# Mutations of a minibinder against an actinomycete ATP/GTP-binding protein

The binder covers a surface of β-strands and adjoining loops on its target, an ATP/GTP-binding protein from Actinomycetes. Hydrophobic side chains lie there beside exposed backbone and several basic residues. All structures and binding effects described here are computed, not measured.

Target sequence: MVLLKPTIEMAPPPGSAGAVVGVPVWMWIDRGPSNTGPVSKSVSAGGVTVTATAVVSEVDWAMGDGHSVTCTSPGTPYDVSRAAQGSPDCGYVYQLRSLPERTGGSGKYQITATSVWSIHWAGGGQQGNQTLRLSASTTLAVGELQSVNRGGNG

Starting binder, 64 residues: MSAVEKILEEIPLSEESKKAFYAIYEEIMEMFKPENPEDEKNFVNQMRAIAKSYKEKDEKKEKQ

Co-folded model of the target and the binder:
């Protein structure tokens, strides 16, 4: 069993061009033993047994616009019934479009999610804690709502 | 020199304990592959604690 890099989920979807300034983006990672834990493993050799228990304690999101968000959970999958309210636990509202001059020419923010695993070890009369960081990246284009002229020029 | 070799120079183990330590180290490294230097350093420090457990077993065996 191997701990996996985060599987990034977003609303609007990762890699898309559906995000809009001022409209909440929902962020989460897929849940599961290898994705977020909790997961435990014991290894024995030569009369010593070491047991490790691992769980994702937070996810750090670099949003590509110079800002970061620390979420203290894997996040909540998008729920259309809460669209106006935004994510209950892991969301972000962009203030600026992903213009090419802000994004190195691509027109999309590069978003990096880092799962922070908390690992506790015990065995052989010893114990300890370890942090393990695993990262994945995606992109998101962020625009503005286009206004519609209603009988005027502008 | 690998991180495992450095640990075993600092904490000499019997051949039996060394084989057991390698077995634990490889299983844990396979499961929790560190991707950055800070996590790798912390991981190696945790492995030293496990090596000390085998050293204590070696020392008890010598006193029998």

Binder helix 2 lies mainly against target K41–A52, while helix 3 runs along target W121–R133 and reaches the loop at target G46. Every mutation is in the binder, and target residues are labelled as such. Each mutant is made from and compared with the incumbent, the best design so far.

## 1. A20→M

A20→M is predicted to weaken the interface greatly. A20, in helix 2, rests against target A45, whereas the mutant cannot be placed reliably on the target. Methionine may be too long for this close approach.

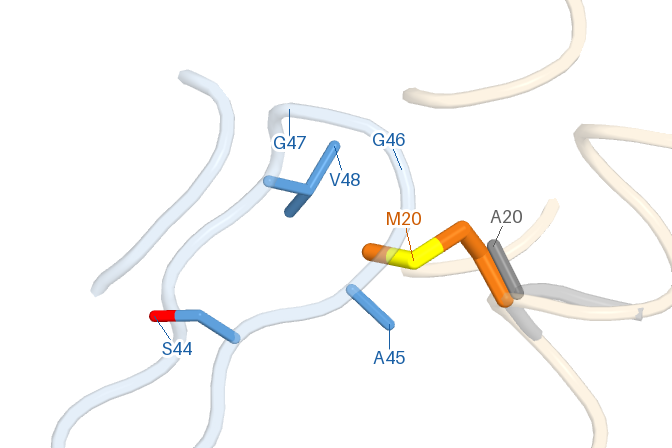
A20→M laid onto the earlier pose near target A45 and G46, with the old side chain gray, the new one orange and target residues blue. Here and below, any dashes link polar atoms that lie close in one sampled model; some don't hold up in repeat predictions, and the text doesn't count them.

## 2. E27→M

Here E27→M is examined, and predicted binding is sharply diminished. E27, in helix 2, forms a salt bridge with target K41 and touches target V43. No dependable pose emerges for the mutant, plausibly because neutral methionine cannot preserve the charge pair.

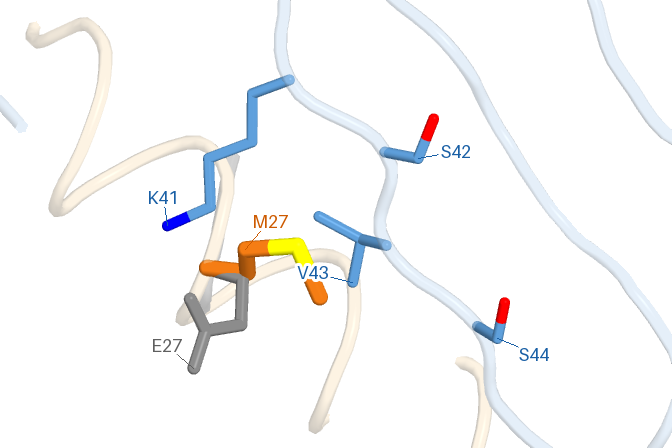
E27→M laid onto the earlier pose near target K41 and V43.

## 3. F43→W + Y54→W

The F43→W + Y54→W mutant falls far below the incumbent in predicted binding. In helix 3, F43 makes a backbone hydrogen bond to target Q130, while Y54 bonds to the backbone of target A45 and lies against target G46 and V48. Tryptophan adds bulk and lacks tyrosine's hydroxyl, but the mutant's placement is uncertain and neither mutation can be singled out.

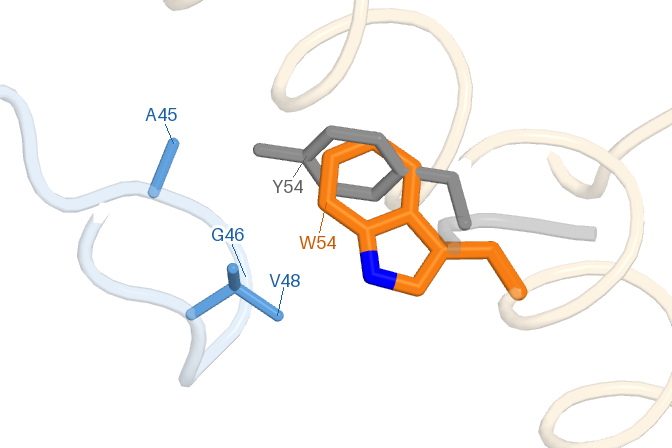
Y54→W beside target A45, G46 and V48.

## 4. I24→F + I28→L

The binder carrying I24→F + I28→L is expected to bind far less well than the incumbent. In helix 2, I24 nestles among target V43, S44, A45 and V50, while I28 only grazes target V43. A ring at 24 may crowd the site, although no reliable pose is available to support this.

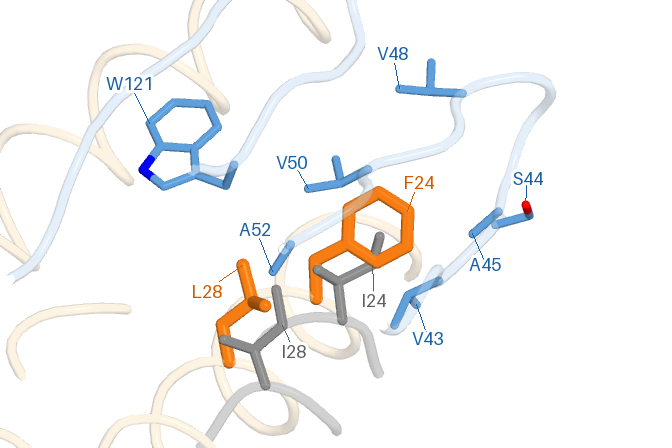
I24→F + I28→L near target V43, A45 and V50.

## 5. I28→S

For I28→S, predicted affinity is compromised. Serine replaces the glancing contact with target V43 with nothing stable. Elsewhere, D39 and F43 lose their backbone hydrogen bonds to target Q130, and D39 its salt bridge with target R133. Hydrophobic bulk at 28 may therefore help seat the wider interface.

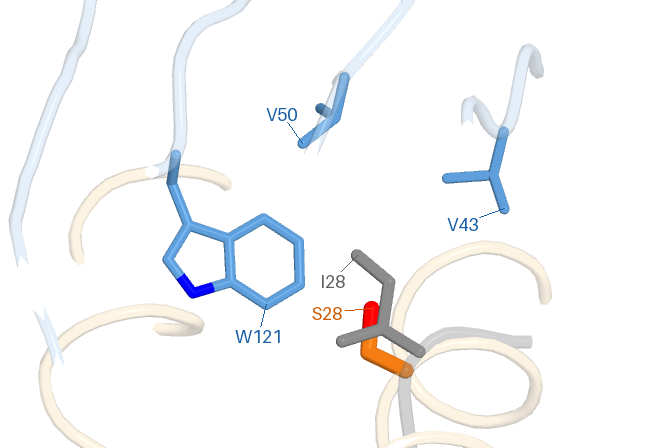
I28→S near target V43, V50 and W121.

## 6. S53→V

With S53→V, the binder is a much stronger predicted hit than the incumbent. S53, in helix 3, hydrogen-bonds to the backbone of target G124. Valine gives up that bond but fits against target V48, G124 and Q126, suggesting that nonpolar packing is worth more here. I28 also settles against target K41 and V43, while E27 trades its salt bridge for a backbone hydrogen bond. S53→V is carried forward.

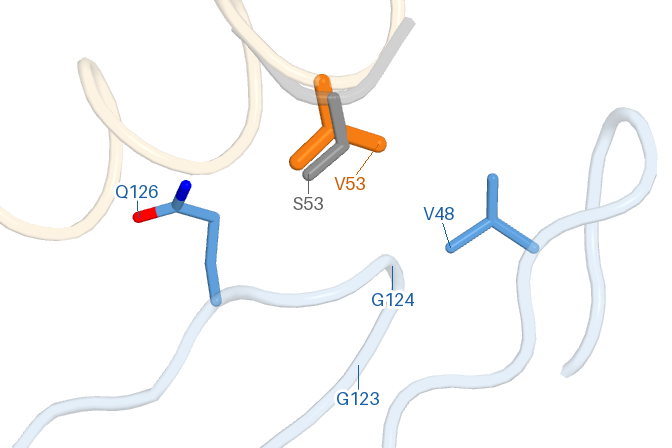
S53→V among target V48, G124 and Q126.

## 7. M31→Y

M31→Y is predicted to leave interface strength about unchanged. M31, in helix 2, touches target M1, and tyrosine extends this to target V2. E27 regains its salt bridge, but I28 loses contact with target K41 and A52, so gains and losses may cancel. The incumbent stays.

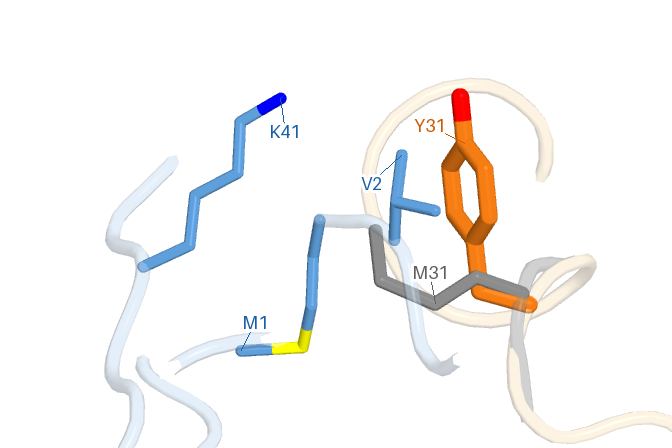
M31→Y beside target M1, V2 and K41.

## 8. I28→L + P34→I + Q46→G

Here I28→L + P34→I + Q46→G is examined, and predicted binding is greatly diminished. I28 contacts target K41, V43, V50 and A52, whereas leucine only brushes the two valines. Loop residue 34 shifts from target Q130 to target L132. In helix 3, glycine removes Q46's hydrogen bonds to target W121, N129 and Q130. The losses at 28 and 46 could both contribute.

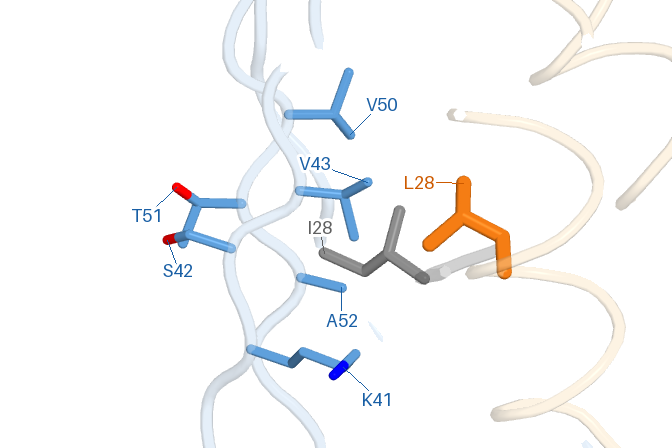
I28→L near target K41, V43, V50 and A52.

## 9. I28→F + M31→Y + A49→L

The I28→F + M31→Y + A49→L mutant outperforms the incumbent in predicted binding. F28 keeps isoleucine's partners and also reaches target W121. Y31 spreads beyond target M1 to target V2, L3 and K41, while residue 49 in helix 3 remains marginal. E27 and E35 gain salt bridges with target K41 and K5, respectively. Since M31→Y alone is neutral, better filling at 28 is a plausible but unisolated cause. All three mutations are carried forward.

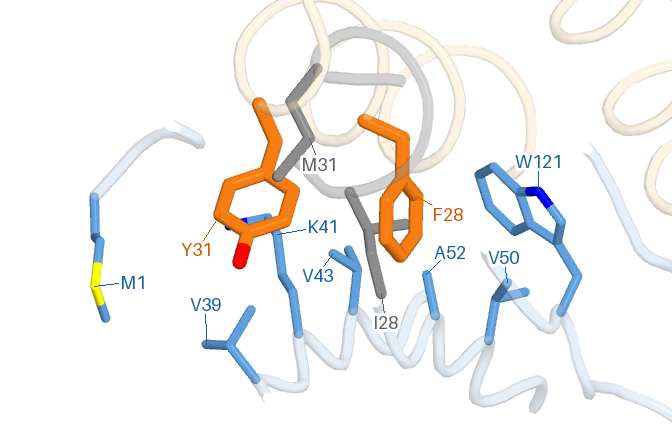
I28→F + M31→Y near target M1, K41, V43 and W121.

## 10. F28→Y + Y31→Q + Y54→I

The binder carrying F28→Y + Y31→Q + Y54→I is expected to bind less well than the incumbent. Y28 retains the ring's packing and adds hydrogen bonds to the backbone of target K41, V50 and A52. Q31 bonds to the backbone of target M1 and L3 but packs less widely. I54 keeps only target V48, losing target A45 and G46. The new polar contacts apparently do not repay these losses.

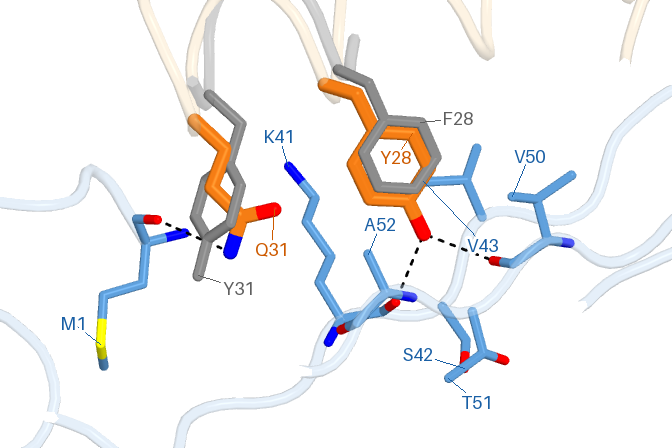
F28→Y + Y31→Q near target M1, K41, V50 and A52.

## 11. F28→I + F32→L

For F28→I + F32→L, predicted affinity is reduced. Of the partners of F28, isoleucine retains only target V43. Further along helix 2, L32 keeps target I119 and L132 but loses target L3, A52 and W121. The smaller side chains probably underfill this hydrophobic patch.

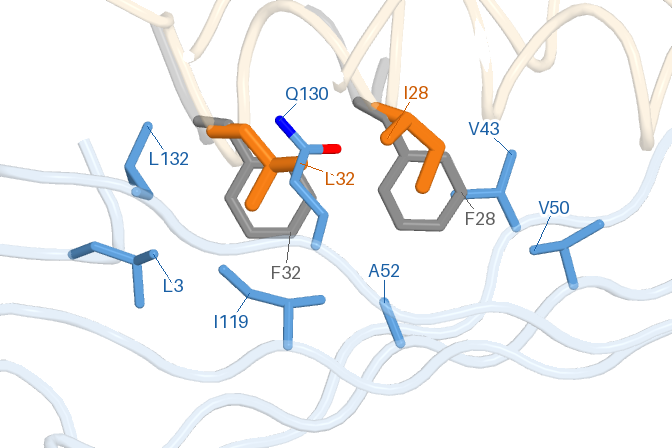
F28→I + F32→L near target L3, V43, I119 and L132.

## 12. F28→Y + E35→L + F43→Y

With F28→Y + E35→L + F43→Y, the binder is a much weaker predicted hit. Y28 again bonds to target backbone, but neither residue 28 nor 43 still packs against target W121. In the loop, leucine forfeits E35's salt bridge with target K5 and its contact with target L134. Y31 also loses its packing against target M1–L3. Burying a hydroxyl and removing a charge pair may both be costly.

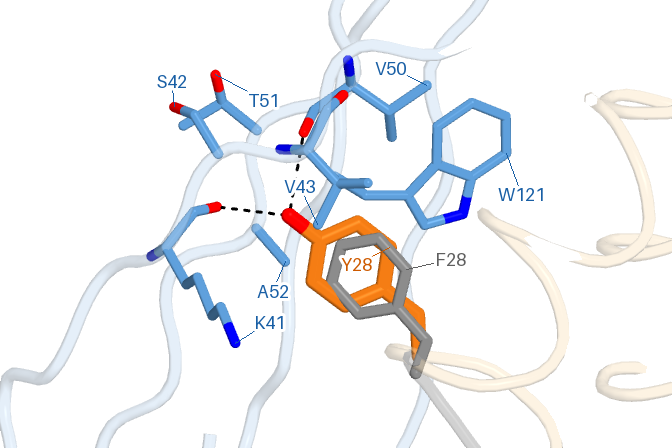
F28→Y near target K41, V43, V50 and W121.

## 13. I24→E + F28→L + E35→Q

I24→E + F28→L + E35→Q is predicted to weaken the interface severely, and the mutant has no trustworthy pose. Judged from the incumbent, it puts a charge against nonpolar target V43, A45 and V50, removes the ring reaching target W121, and neutralizes the partner of target K5. Any of these could matter.

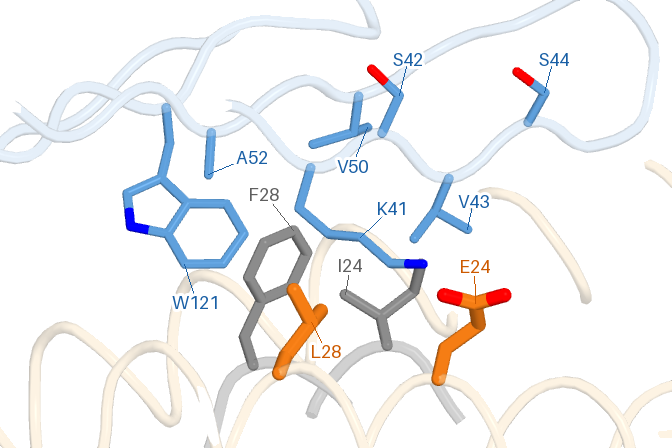
I24→E + F28→L near target V43, V50 and W121.

## 14. D39→A

Here D39→A is examined, and predicted binding is sharply diminished. At this helix 3 position, alanine still touches target L132 but loses aspartate's hydrogen bond to the backbone of target R133. Y31 loses target V2 and L3, and E35 its salt bridge, although N42 gains hydrogen bonds. The carboxylate may anchor this end of the interface.

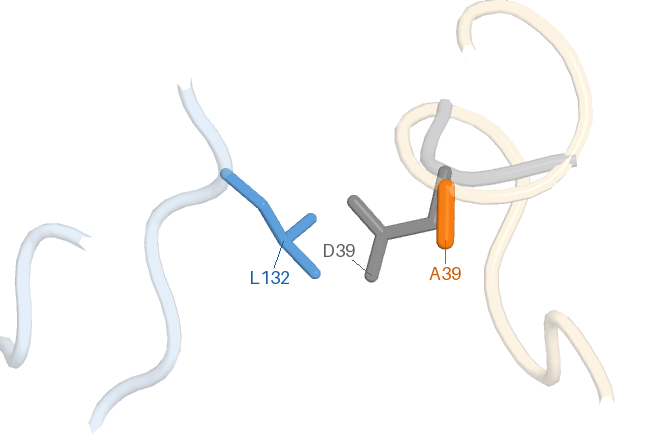
D39→A beside target L132, with the old binder laid onto the new pose.

## 15. A20→G

The A20→G mutant parallels the incumbent in predicted binding and is not kept. Alanine's contact with target A45 becomes a faint touch on target A45 and G46. Given the methionine result, smallness seems to matter more here than the methyl group itself.

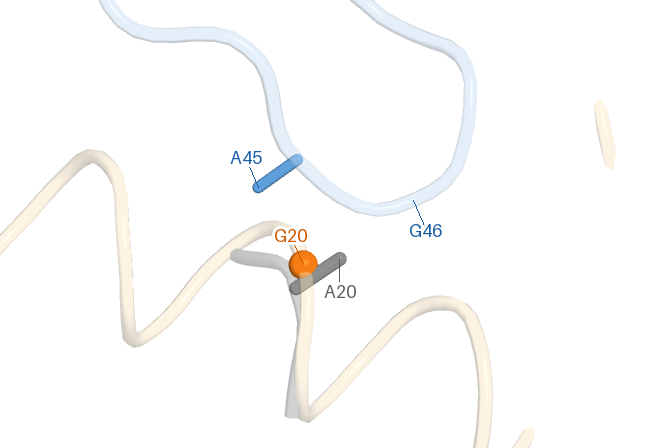
A20→G beside target A45 and G46.

## 16. A20→L + K57→E

The binder carrying A20→L + K57→E is expected to bind far less well than the incumbent. L20 reaches target G46 as well as target A45, while Y54 loses target G46. In helix 3, E57 gives up lysine's contact with target V48. Crowding at 20 would fit the earlier mutants, but the charge reversal may also contribute.

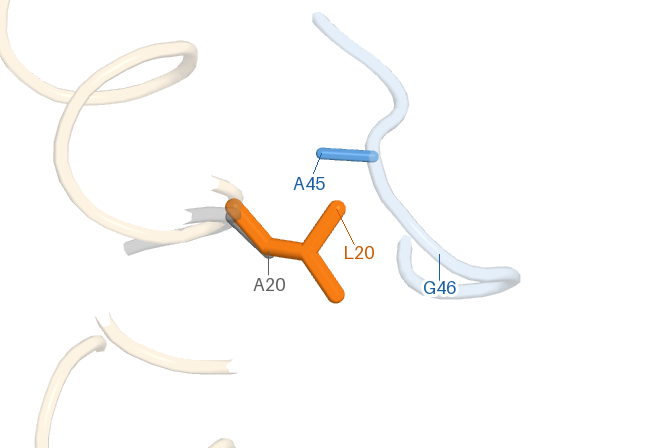
A20→L beside target A45 and G46.

## 17. P34→I + Q46→N

For P34→I + Q46→N, predicted affinity is improved. Residue 34 only skims target L132 before and after. N46 keeps glutamine's packing against target W121 and its bond to the backbone of target N129, loses target G128, and adds hydrogen bonds to target W121 and Q130. D39 gains a salt bridge with target R133, and Y31 a backbone bond with target L3. The shorter amide may fit this strand better, although it is not tested alone. Both mutations are carried forward.

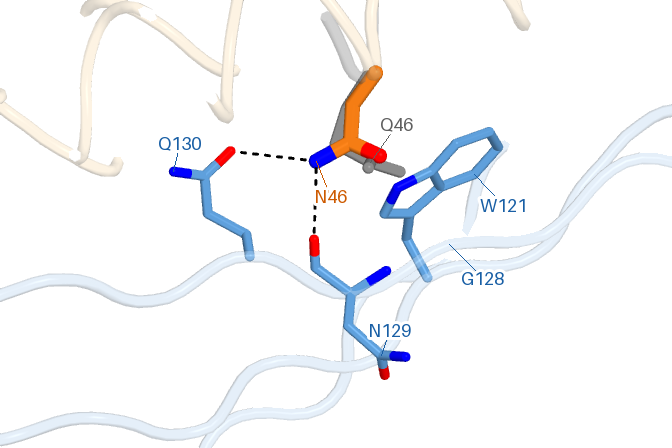
Q46→N near target W121, N129 and Q130.

## 18. Y31→H + N42→E

With Y31→H + N42→E, the binder is a comparable predicted hit, and the incumbent stays. H31 keeps target L3 and K41, exchanging packing against target M1 and V2 for a bond to the backbone of target M1. In helix 3, E42 still touches target Q130 and bonds to the backbone of target T131, but loses hydrogen bonds to target N129 and Q130. Both positions seem to allow some variation.

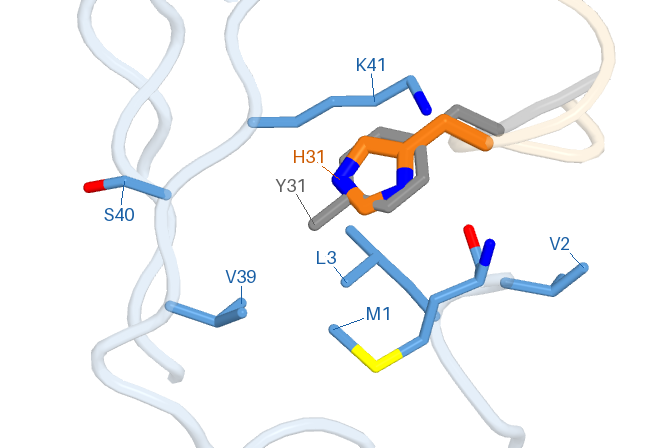
Y31→H near target M1, V2, L3 and K41.

## The resulting design and the target's preferences

The best design is mutant 17, which carries I28→F + M31→Y + P34→I + Q46→N + A49→L + S53→V relative to the start. It is predicted to bind far better than the starting binder, and its interface is modelled with confidence.

Final sequence: MSAVEKILEEIPLSEESKKAFYAIYEEFMEYFKIENPEDEKNFVNNMRLIAKVYKEKDEKKEKQ

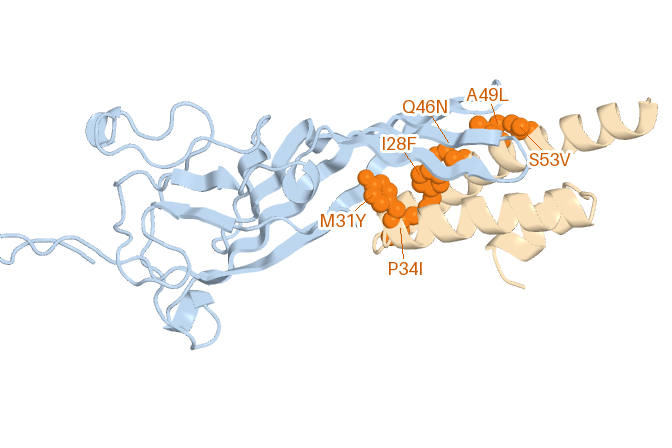
The whole final complex, with the target pale blue, the binder pale orange and side chains that differ from the start as orange spheres.

The predictions favor a hydrophobic center, with binder I24, F28 and F32 covering target V43, V50, A52, I119 and L132. They also favor valine over serine at binder position 53, beside target V48 and G124, the only gain traced to a single mutation. Around this center they favor acidic binder residues E27 and D39, and probably E35, facing target K41, R133 and K5, respectively. An amide at binder position 46 and tyrosine at 54 supply hydrogen bonds to target backbone, while position 20 appears best kept small.

The predictions disfavor serine at binder position 28 and removal of the acids at 27 or 39. On the weaker evidence of combined mutations, they also disfavor a ring or charge at 24, leucine or tyrosine at 28, glycine at 46 and replacement of Y54.